# An antibody Fv against the loops and helices of a KTSC domain

The surface covered by this antibody Fv belongs to a bacterial KTSC domain-containing protein. It comprises a loop near the N-terminus, which offers exposed backbone and leucine side chains, and a neighbouring stretch of helix and loop bearing arginines, tyrosines and a glutamate.

Target sequence: MRNDSPIQPYLNLNGDSGVRGYAIGPQAIAVEFADGSVYLYTADSAGAEAIARMHELAREGRGLNTYINRYVRDAYAERLR

Starting design: VH: QVQLQESGPGLVKPSETLSLTCTVSGFSLSSFGVHWVRQAPGKGLEWLGVINSQGNSAYNTPFTSRLTISVDTSKNQFSLKLSSVTAADTAVYYCARLASEKFDHWGQGTLVTVSS VL: EIVLTQSPDFQSVTPKEKVTITCRASQSIDGFLHWYQQKPDQSPKLLIKHDSELNSGIPSRFSGSGSGTDFTLTINSLEAEDAATYYCQQDYSLPETFGQGTKLEIK

Predicted complex (target, then binder):
Amino acid sequence: MRNDSPIQPYLNLNGDSGVRGYAIGPQAIAVEFADGSVYLYTADSAGAEAIARMHELAREGRGLNTYINRYVRDAYAERLR
Amino acid sequence: QVQLQESGPGLVKPSETLSLTCTVSGFSLSSFGVHWVRQAPGKGLEWLGVINSQGNSAYNTPFTSRLTISVDTSKNQFSLKLSSVTAADTAVYYCARLASEKFDHWGQGTLVTVSS
Amino acid sequence: EIVLTQSPDFQSVTPKEKVTITCRASQSIDGFLHWYQQKPDQSPKLLIKHDSELNSGIPSRFSGSGSGTDFTLTINSLEAEDAATYYCQQDYSLPETFGQGTKLEIK
Repeated sequence: MRNDSPIQPYLNLNGDSGVRGYAIGPQAIAVEFADGSVYLYTADSAGAEAIARMHELAREGRGLNTYINRYVRDAYAERLR
Repeated sequence: QVQLQESGPGLVKPSETLSLTCTVSGFSLSSFGVHWVRQAPGKGLEWLGVINSQGNSAYNTPFTSRLTISVDTSKNQFSLKLSSVTAADTAVYYCARLASEKFDHWGQGTLVTVSS
Repeated sequence: EIVLTQSPDFQSVTPKEKVTITCRASQSIDGFLHWYQQKPDQSPKLLIKHDSELNSGIPSRFSGSGSGTDFTLTINSLEAEDAATYYCQQDYSLPETFGQGTKLEIK
């Protein structure tokens, strides 16, 4: 298990997200959803452009869940929880 | 049945503080952020900022020194205060919901005129 | 900040004609461009979401197209009620930004 990317709170500026938290890593992001599940997305599973975009949205605290549902879908590398 | 309604004084003197309230209904505040957007007469739309029911916020850069957006969840109310106003702050002020990357519900807007 | 530039600023149009309004973004924003209609003394109304998706309840004569930095709103057979100002808006990154608007009037 990676120990360099603790889950951080997602700000959810628009108040409509099913994302609770995230952890950014090199070419990767782990996303914690409101039901407690955690999924790992990597450049290999979702593409490098998608990962870079998810990093930006996660840091801004908006739009991450919608981006995943529309453009990433089930392209995670692993369900961690 | 989502509704947003702006209220506040229509006239504010220069150098004073503009104060507005957005009252919301039709869904839970725990899943709700409110954006403020203004429109000077005959001009386009200008985003001011956003706050959610947990108090997390972001402001448009030109307004960071003068603008405060706040929330009172017990009253279903979001508030805007803009200090040190000038005639350039004369506008219709809207509160709006942004969901799935677009503004899908808007209040009716309230005109605020800055004049002595 | 992402700048949206609309064209034209103003157009006088005849009913039943096809009207095209463009929006150019200062960087690629695929999937994050939306179109609004604003009639005088009214709040904006969402028409097209996510570049090309027609919002519920909007007549099918409205459509959106484009990708990258260049986007288009089309009204295929203009109706008198379509006289309004039209705005594009991006939610790719903060701050939220709008185009300057395109005013359509009926001849």

Binder residues are marked HC (heavy chain) or LC (light chain), and unmarked residues belong to the target. Numbering is sequential along each chain, not by an antibody scheme. Every structure and outcome here was predicted by computation, and none was measured.

At the start, the heavy chain lay mainly along the loop from Leu11 to Asp16, while the light chain met Arg53, Glu60, Arg62, Tyr67 and Arg70. Each design was made from, and compared with, the best one so far, called the template.

## 1. LC Leu94→Asp

LC Leu94→Asp, in CDR-L3, was predicted to be deleterious. The leucine had rested against Glu60 and Arg62, with its backbone hydrogen-bonded to Glu60. Aspartate formed a salt bridge with Arg62 but lost that bond and brought negative charge close to Glu60. Repulsion, along with hydrogen bonds lost elsewhere, probably outweighed the new ion pair.

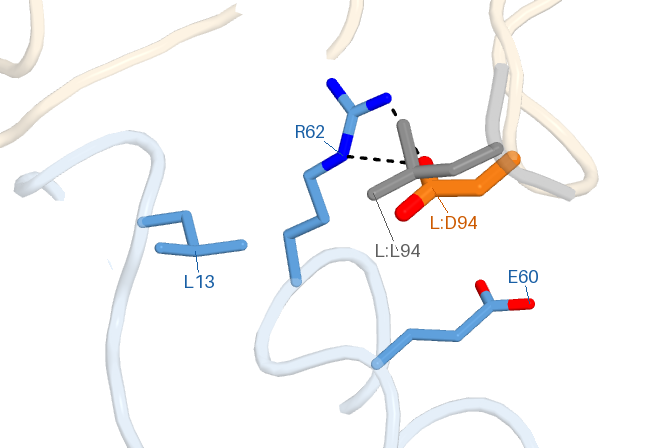
LC Leu94→Asp near Leu13, Glu60 and Arg62, with the old side chain gray, the new one orange and target residues blue. Each close-up shows one of several predicted models, with close polar atoms joined by dashes; the discussion ignores those that don't recur across predictions.

## 2. HC Glu101→His and LC Glu53→Tyr

Combining HC Glu101→His with LC Glu53→Tyr gave a large predicted loss. In the template, HC Glu101 of CDR-H3 lay against Thr66, and LC Glu53 of CDR-L2 formed a salt bridge with Arg70. The variant could not be placed reliably on the target. Tyrosine cannot supply that bridge, but either mutation could have been responsible.

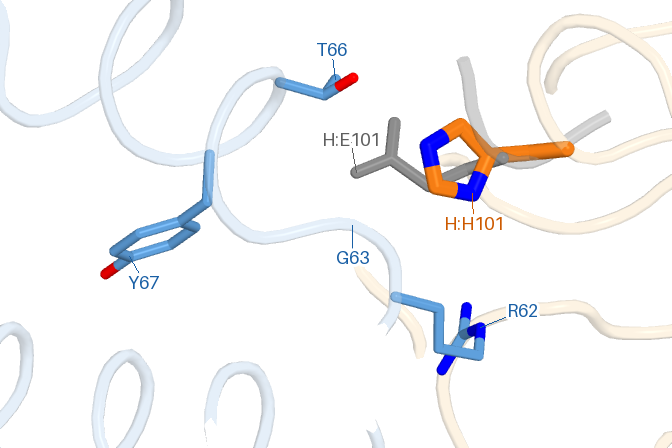
HC Glu101→His with Arg62, Gly63, Thr66 and Tyr67.

## 3. HC Asn52→Arg and LC Phe32→Tyr

HC Asn52→Arg with LC Phe32→Tyr came out far behind in the prediction. HC Asn52, in CDR-H2, had hydrogen-bonded to the backbone of Leu11 and Asn12 while touching Leu13, and LC Phe32, in CDR-L1, had leaned on Tyr67. No dependable complex emerged. Arginine may be too long for such close backbone recognition, although the new tyrosine hydroxyl could also have interfered.

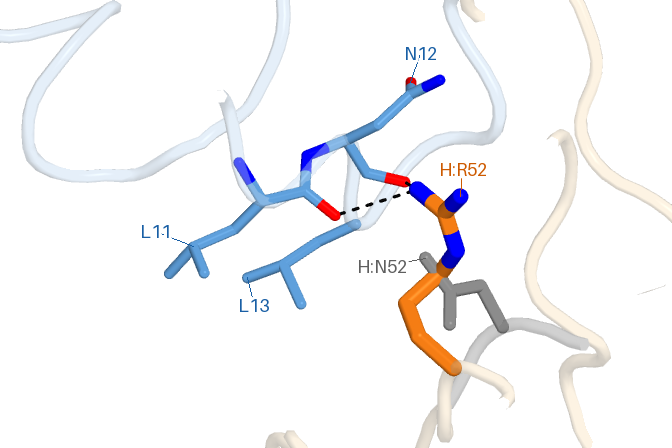
HC Asn52→Arg beside Leu11, Asn12 and Leu13.

## 4. HC Ile51→Leu and LC Ser93→Tyr

HC Ile51→Leu and LC Ser93→Tyr together were expected to reduce affinity sharply. HC Ile51 had only grazed Leu13, and LC Ser93 had made slight contact with Arg53, Glu60 and Arg62. These marginal contacts do not explain the loss, and the variant's binding mode was too uncertain to interpret.

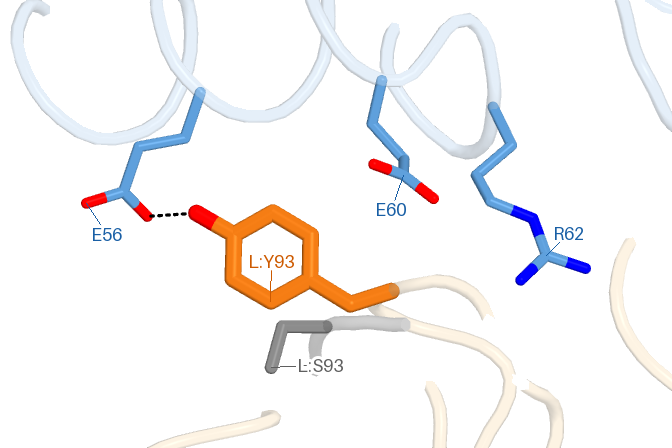
LC Ser93→Tyr with Glu56, Glu60 and Arg62.

## 5. HC Ala58→Trp

HC Ala58→Trp, in CDR-H2, was a predicted loss. Alanine had scarcely reached Leu13, whereas tryptophan packed against it. The contacts offer no reason for the setback, but they show that added hydrophobic contact need not improve a design.

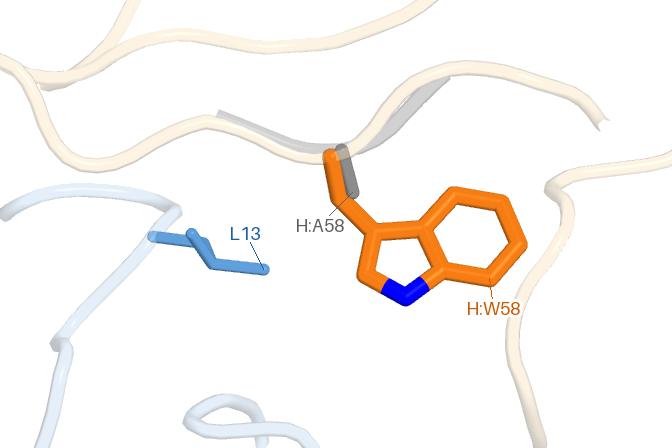
HC Ala58→Trp next to Leu13.

## 6. HC Phe32→Leu and HC Phe103→Gly

HC Phe32→Leu with HC Phe103→Gly was predicted to be neutral, and the template was kept. At HC position 32, in CDR-H1, a backbone hydrogen bond with Gly15 gave way to glancing contact with Asn14 and Gly15. HC position 103 had no persistent contact in either form. CDR-H3 lost packing against Asn14 and Thr66, perhaps offset by a new hydrogen bond from LC Tyr92 to Arg53.

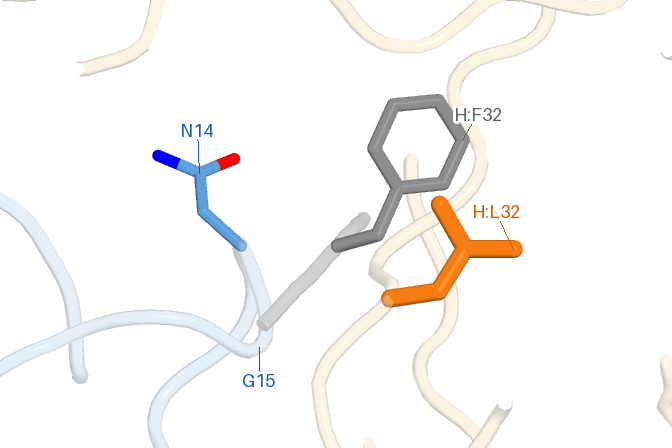
HC Phe32→Leu beside Asn14 and Gly15.

## 7. HC Gln54→Ser and LC Asn55→Asp

HC Gln54→Ser and LC Asn55→Asp left the prediction essentially unchanged and were not retained. Although they lie in CDR-H2 and CDR-L2, neither position engaged the target consistently before or after mutation, which probably explains the tolerance.

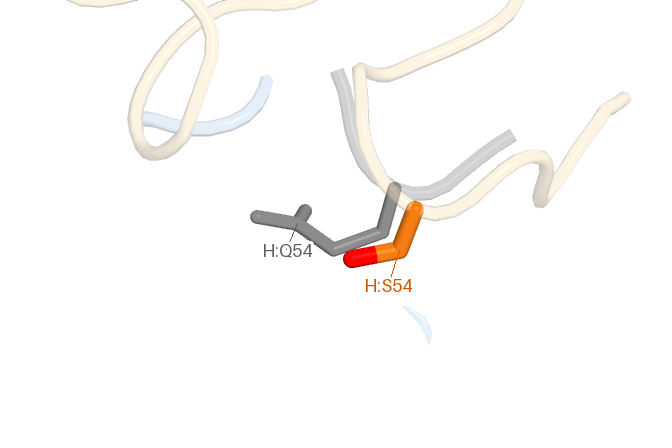
HC Gln54→Ser, with no target residue near enough to draw.

## 8. HC Phe32→Leu and LC Gly31→Asp

HC Phe32→Leu paired with LC Gly31→Asp was predicted to be beneficial. The CDR-L1 glycine had merely brushed Tyr71, whereas aspartate formed a salt bridge with Arg70 and a hydrogen bond to Tyr71. A carboxylate suits a site where a positive charge adjoins a hydroxyl donor. HC Leu32 again gave up the backbone bond with Gly15.

The contacts suggest that the aspartate helped, though it was not tested alone. Both mutations entered the template.

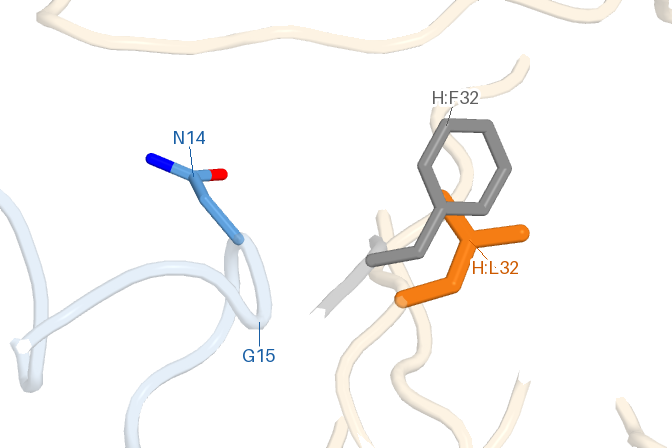
HC Phe32→Leu with Asn14 and Gly15.

## 9. HC Gly33→Asn and LC Leu94→Asn

HC Gly33→Asn with LC Leu94→Asn was predicted to be strongly deleterious. HC Gly33, in CDR-H1, had made a backbone-to-backbone hydrogen bond with Asn14. Asparagine instead pressed against Asn14 and Gly15, and the bond from HC His35 to Asn14 also disappeared, suggesting little room for a side chain.

LC Asn94 kept the backbone bond to Glu60 but traded leucine's packing for a hydrogen bond to Arg62, which lost its bonds to the backbone of LC Asp91 and LC Tyr92. Either disturbance could have been costly.

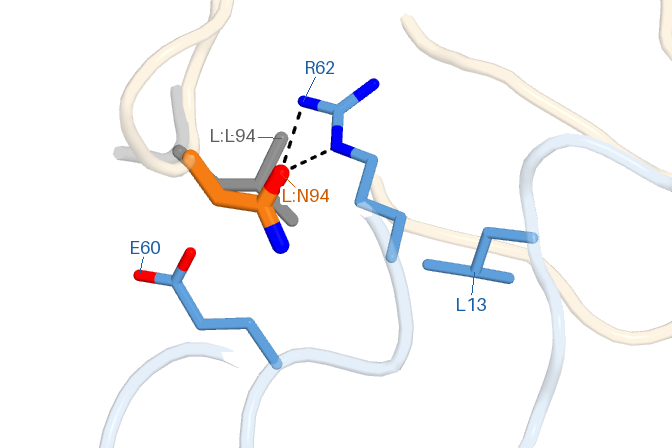
LC Leu94→Asn near Leu13, Glu60 and Arg62.

## 10. HC Ile51→Met and LC Glu53→Tyr

The design bearing HC Ile51→Met and LC Glu53→Tyr came out behind in the prediction. Methionine lost isoleucine's faint contact with Leu13, and tyrosine only skimmed Arg70 where glutamate had formed a salt bridge. The missing charge pair is a plausible cause, although the mutations were not separated.

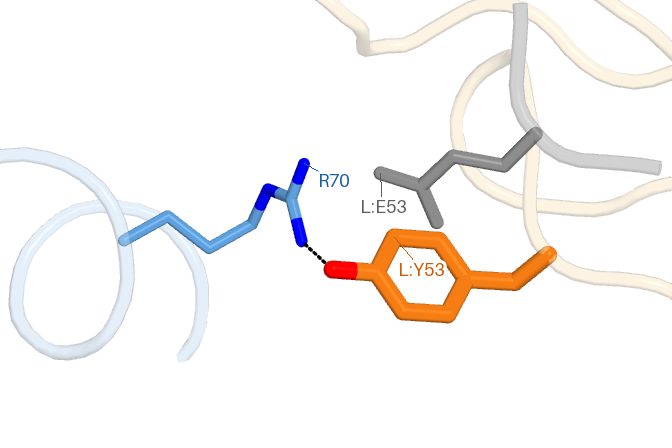
LC Glu53→Tyr beside Arg70.

## 11. HC Ser31→Thr

HC Ser31→Thr, in CDR-H1, was predicted to be neutral and was not adopted. Both residues made only light contact with Asn14, Gly15 and Asp16, so the extra methyl group apparently found nothing to engage or obstruct.

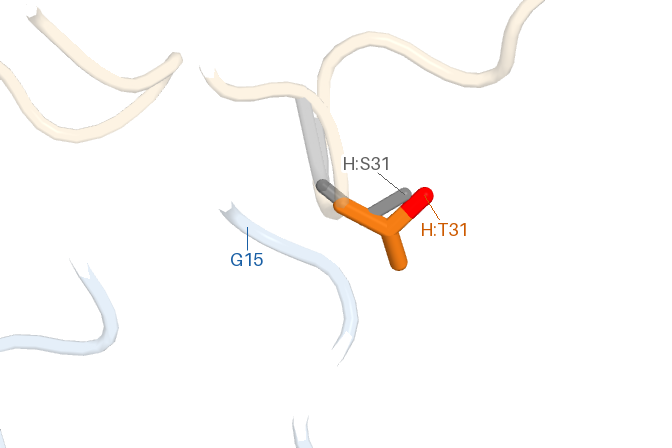
HC Ser31→Thr near Gly15.

## 12. HC Gln54→Lys and HC Phe103→Gly

With HC Gln54→Lys and HC Phe103→Gly, the prediction came out about level, and the template stood. Neither position held a lasting target contact in either form. Elsewhere, LC Asp30 and LC Asp31 gained contact with Tyr71 while HC Asn52 lost its packing against Leu13, changes that may have cancelled.

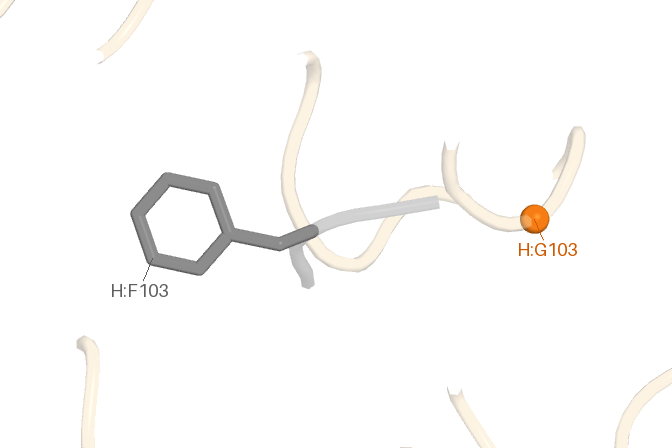
HC Phe103→Gly, with the old binder superposed on the new pose and no target residue close enough to draw.

## 13. LC Glu53→Tyr and LC Tyr92→Glu

LC Glu53→Tyr together with LC Tyr92→Glu produced a large predicted loss. LC Tyr92, in CDR-L3, had lain against Arg53, with its backbone bonded to Arg53 and Arg62. Glutamate might seem a natural partner for these arginines, yet no trustworthy pose was found. Removing both the aromatic ring and the LC Glu53 bridge to Arg70 may have cost too much.

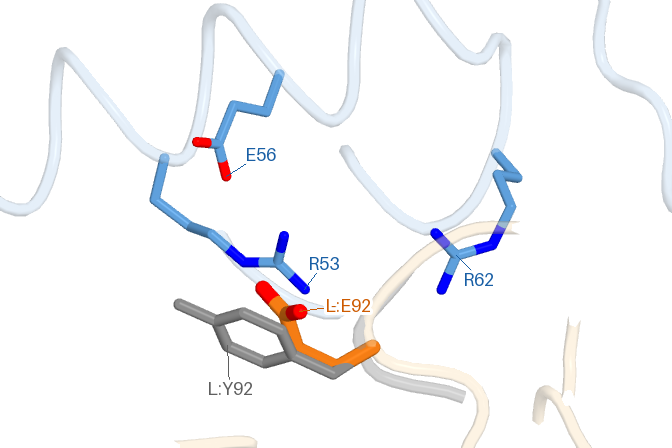
LC Tyr92→Glu, superposed on the template's pose, with Arg53, Glu56 and Arg62.

## 14. HC Asn52→Gly

HC Asn52→Gly was expected to reduce affinity greatly. Without the amide side chain, the hydrogen bonds to the backbone of Leu11 and Asn12 vanished, and contact with Leu13 became slight. Added CDR-L1 contacts with Tyr71 did not compensate. As a lone mutation, it gave direct support for the asparagine as an anchor on this loop.

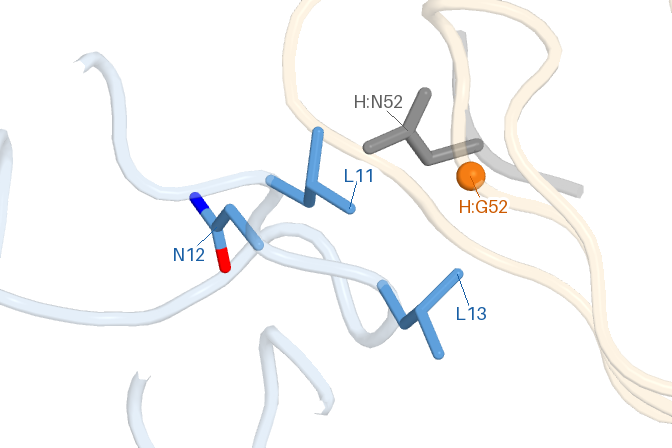
HC Asn52→Gly beside Leu11, Asn12 and Leu13.

## 15. HC Asn52→Val and LC Tyr92→Asp

HC Asn52→Val with LC Tyr92→Asp fell far behind in the prediction. The variant had no reliable placement, so any explanation rests on the old contacts. Valine cannot reproduce asparagine's hydrogen bonds to the loop backbone, and aspartate lacks the ring that lay against Arg53. Both deficits may have contributed.

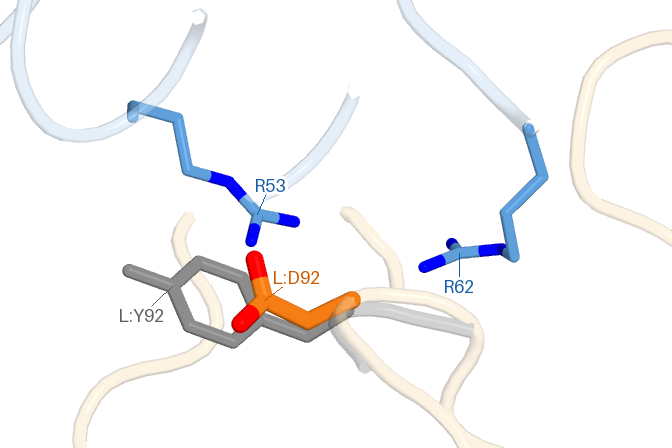
LC Tyr92→Asp, superposed on the template's pose, with Arg53 and Arg62.

## 16. HC Ser100→Arg and LC Leu94→Thr

HC Ser100→Arg and LC Leu94→Thr were jointly predicted to be deleterious. The CDR-H3 serine had grazed Asp16 and Thr66, and arginine grazed only Asp16. HC Glu101 gained a backbone bond to Asp16 but brought a like charge near it. Threonine hydrogen-bonded to Arg62 while giving up leucine's packing and the backbone bond to Glu60. As in designs 1 and 9, a polar residue seemed a poor substitute here, though its share of the loss was not isolated.

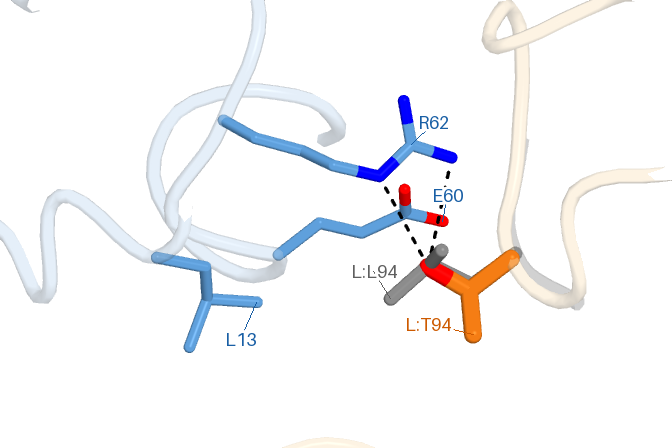
LC Leu94→Thr near Leu13, Glu60 and Arg62.

## 17. LC Ser93→Asp

LC Ser93→Asp brought a predicted loss. Where serine had made only slight contacts, aspartate formed a salt bridge with Arg53 but also sat close to Glu60, and LC Leu94 lost its backbone bond to that glutamate. As in design 1, the acidic neighbour probably cost more than the arginine repaid.

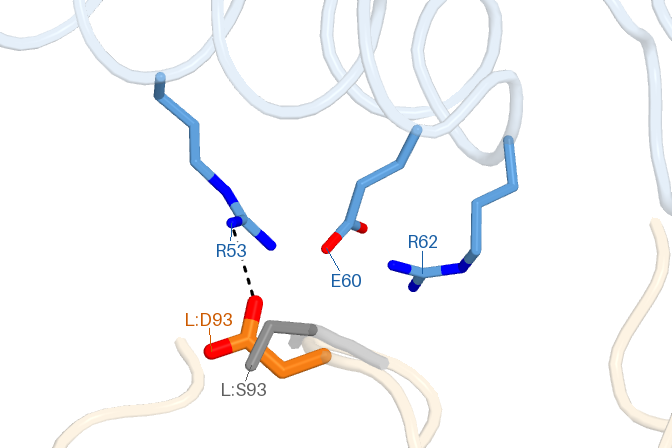
LC Ser93→Asp among Arg53, Glu60 and Arg62.

## 18. LC Asp30→Leu

LC Asp30→Leu, in CDR-L1, was expected to enhance affinity. Aspartate had made no sustained target contact in the template, whereas leucine settled against Tyr71. LC Asp31 also gained packing against that residue. A nonpolar side chain probably suited the aromatic ring, complementing the polar bonds next door. The mutation was carried forward.

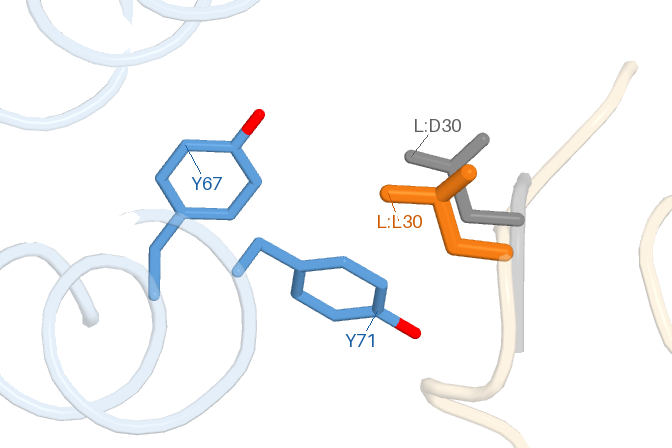
LC Asp30→Leu with Tyr67 and Tyr71.

## The resulting Fv

Design 18 was the best overall, carrying HC Phe32→Leu, LC Asp30→Leu and LC Gly31→Asp. It came out far ahead of the starting design in the prediction, and its interface was modelled with moderate confidence.

Final design: VH: QVQLQESGPGLVKPSETLSLTCTVSGFSLSSLGVHWVRQAPGKGLEWLGVINSQGNSAYNTPFTSRLTISVDTSKNQFSLKLSSVTAADTAVYYCARLASEKFDHWGQGTLVTVSS VL: EIVLTQSPDFQSVTPKEKVTITCRASQSILDFLHWYQQKPDQSPKLLIKHDSELNSGIPSRFSGSGSGTDFTLTINSLEAEDAATYYCQQDYSLPETFGQGTKLEIK

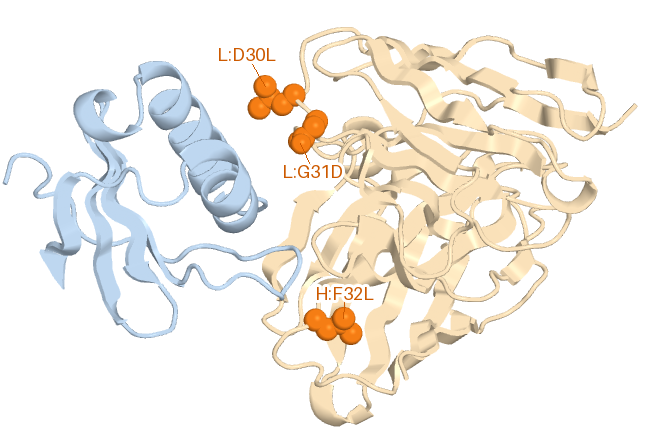
The final complex, with the target pale blue, the binder pale orange and the side chains that differ from the start as orange spheres.

## What this target asks of a binder

On the N-terminal loop, the predictions favored close hydrogen bonding by compact residues: HC Asn52 and HC Asn56 to the target backbone, and HC Gly33 and HC His35 to Asn14, with HC Val50 against Leu13. Every design that replaced HC Asn52 or HC Gly33 fell far behind, and tryptophan at HC position 58 was also disfavored.

Around Tyr67, Arg70 and Tyr71, the preferred designs offered acids to the arginine (LC Asp31 and LC Glu53) and nonpolar side chains to the rings (LC Leu30 and LC Phe32).

At the mixed charges of Arg53, Glu60 and Arg62, the predictions favored CDR-L3 backbone hydrogen bonds, supported by aromatic LC Tyr92, small LC Ser93 and hydrophobic LC Leu94. They argued against polar replacements for that leucine and against acids close to Glu60, even where a new salt bridge formed.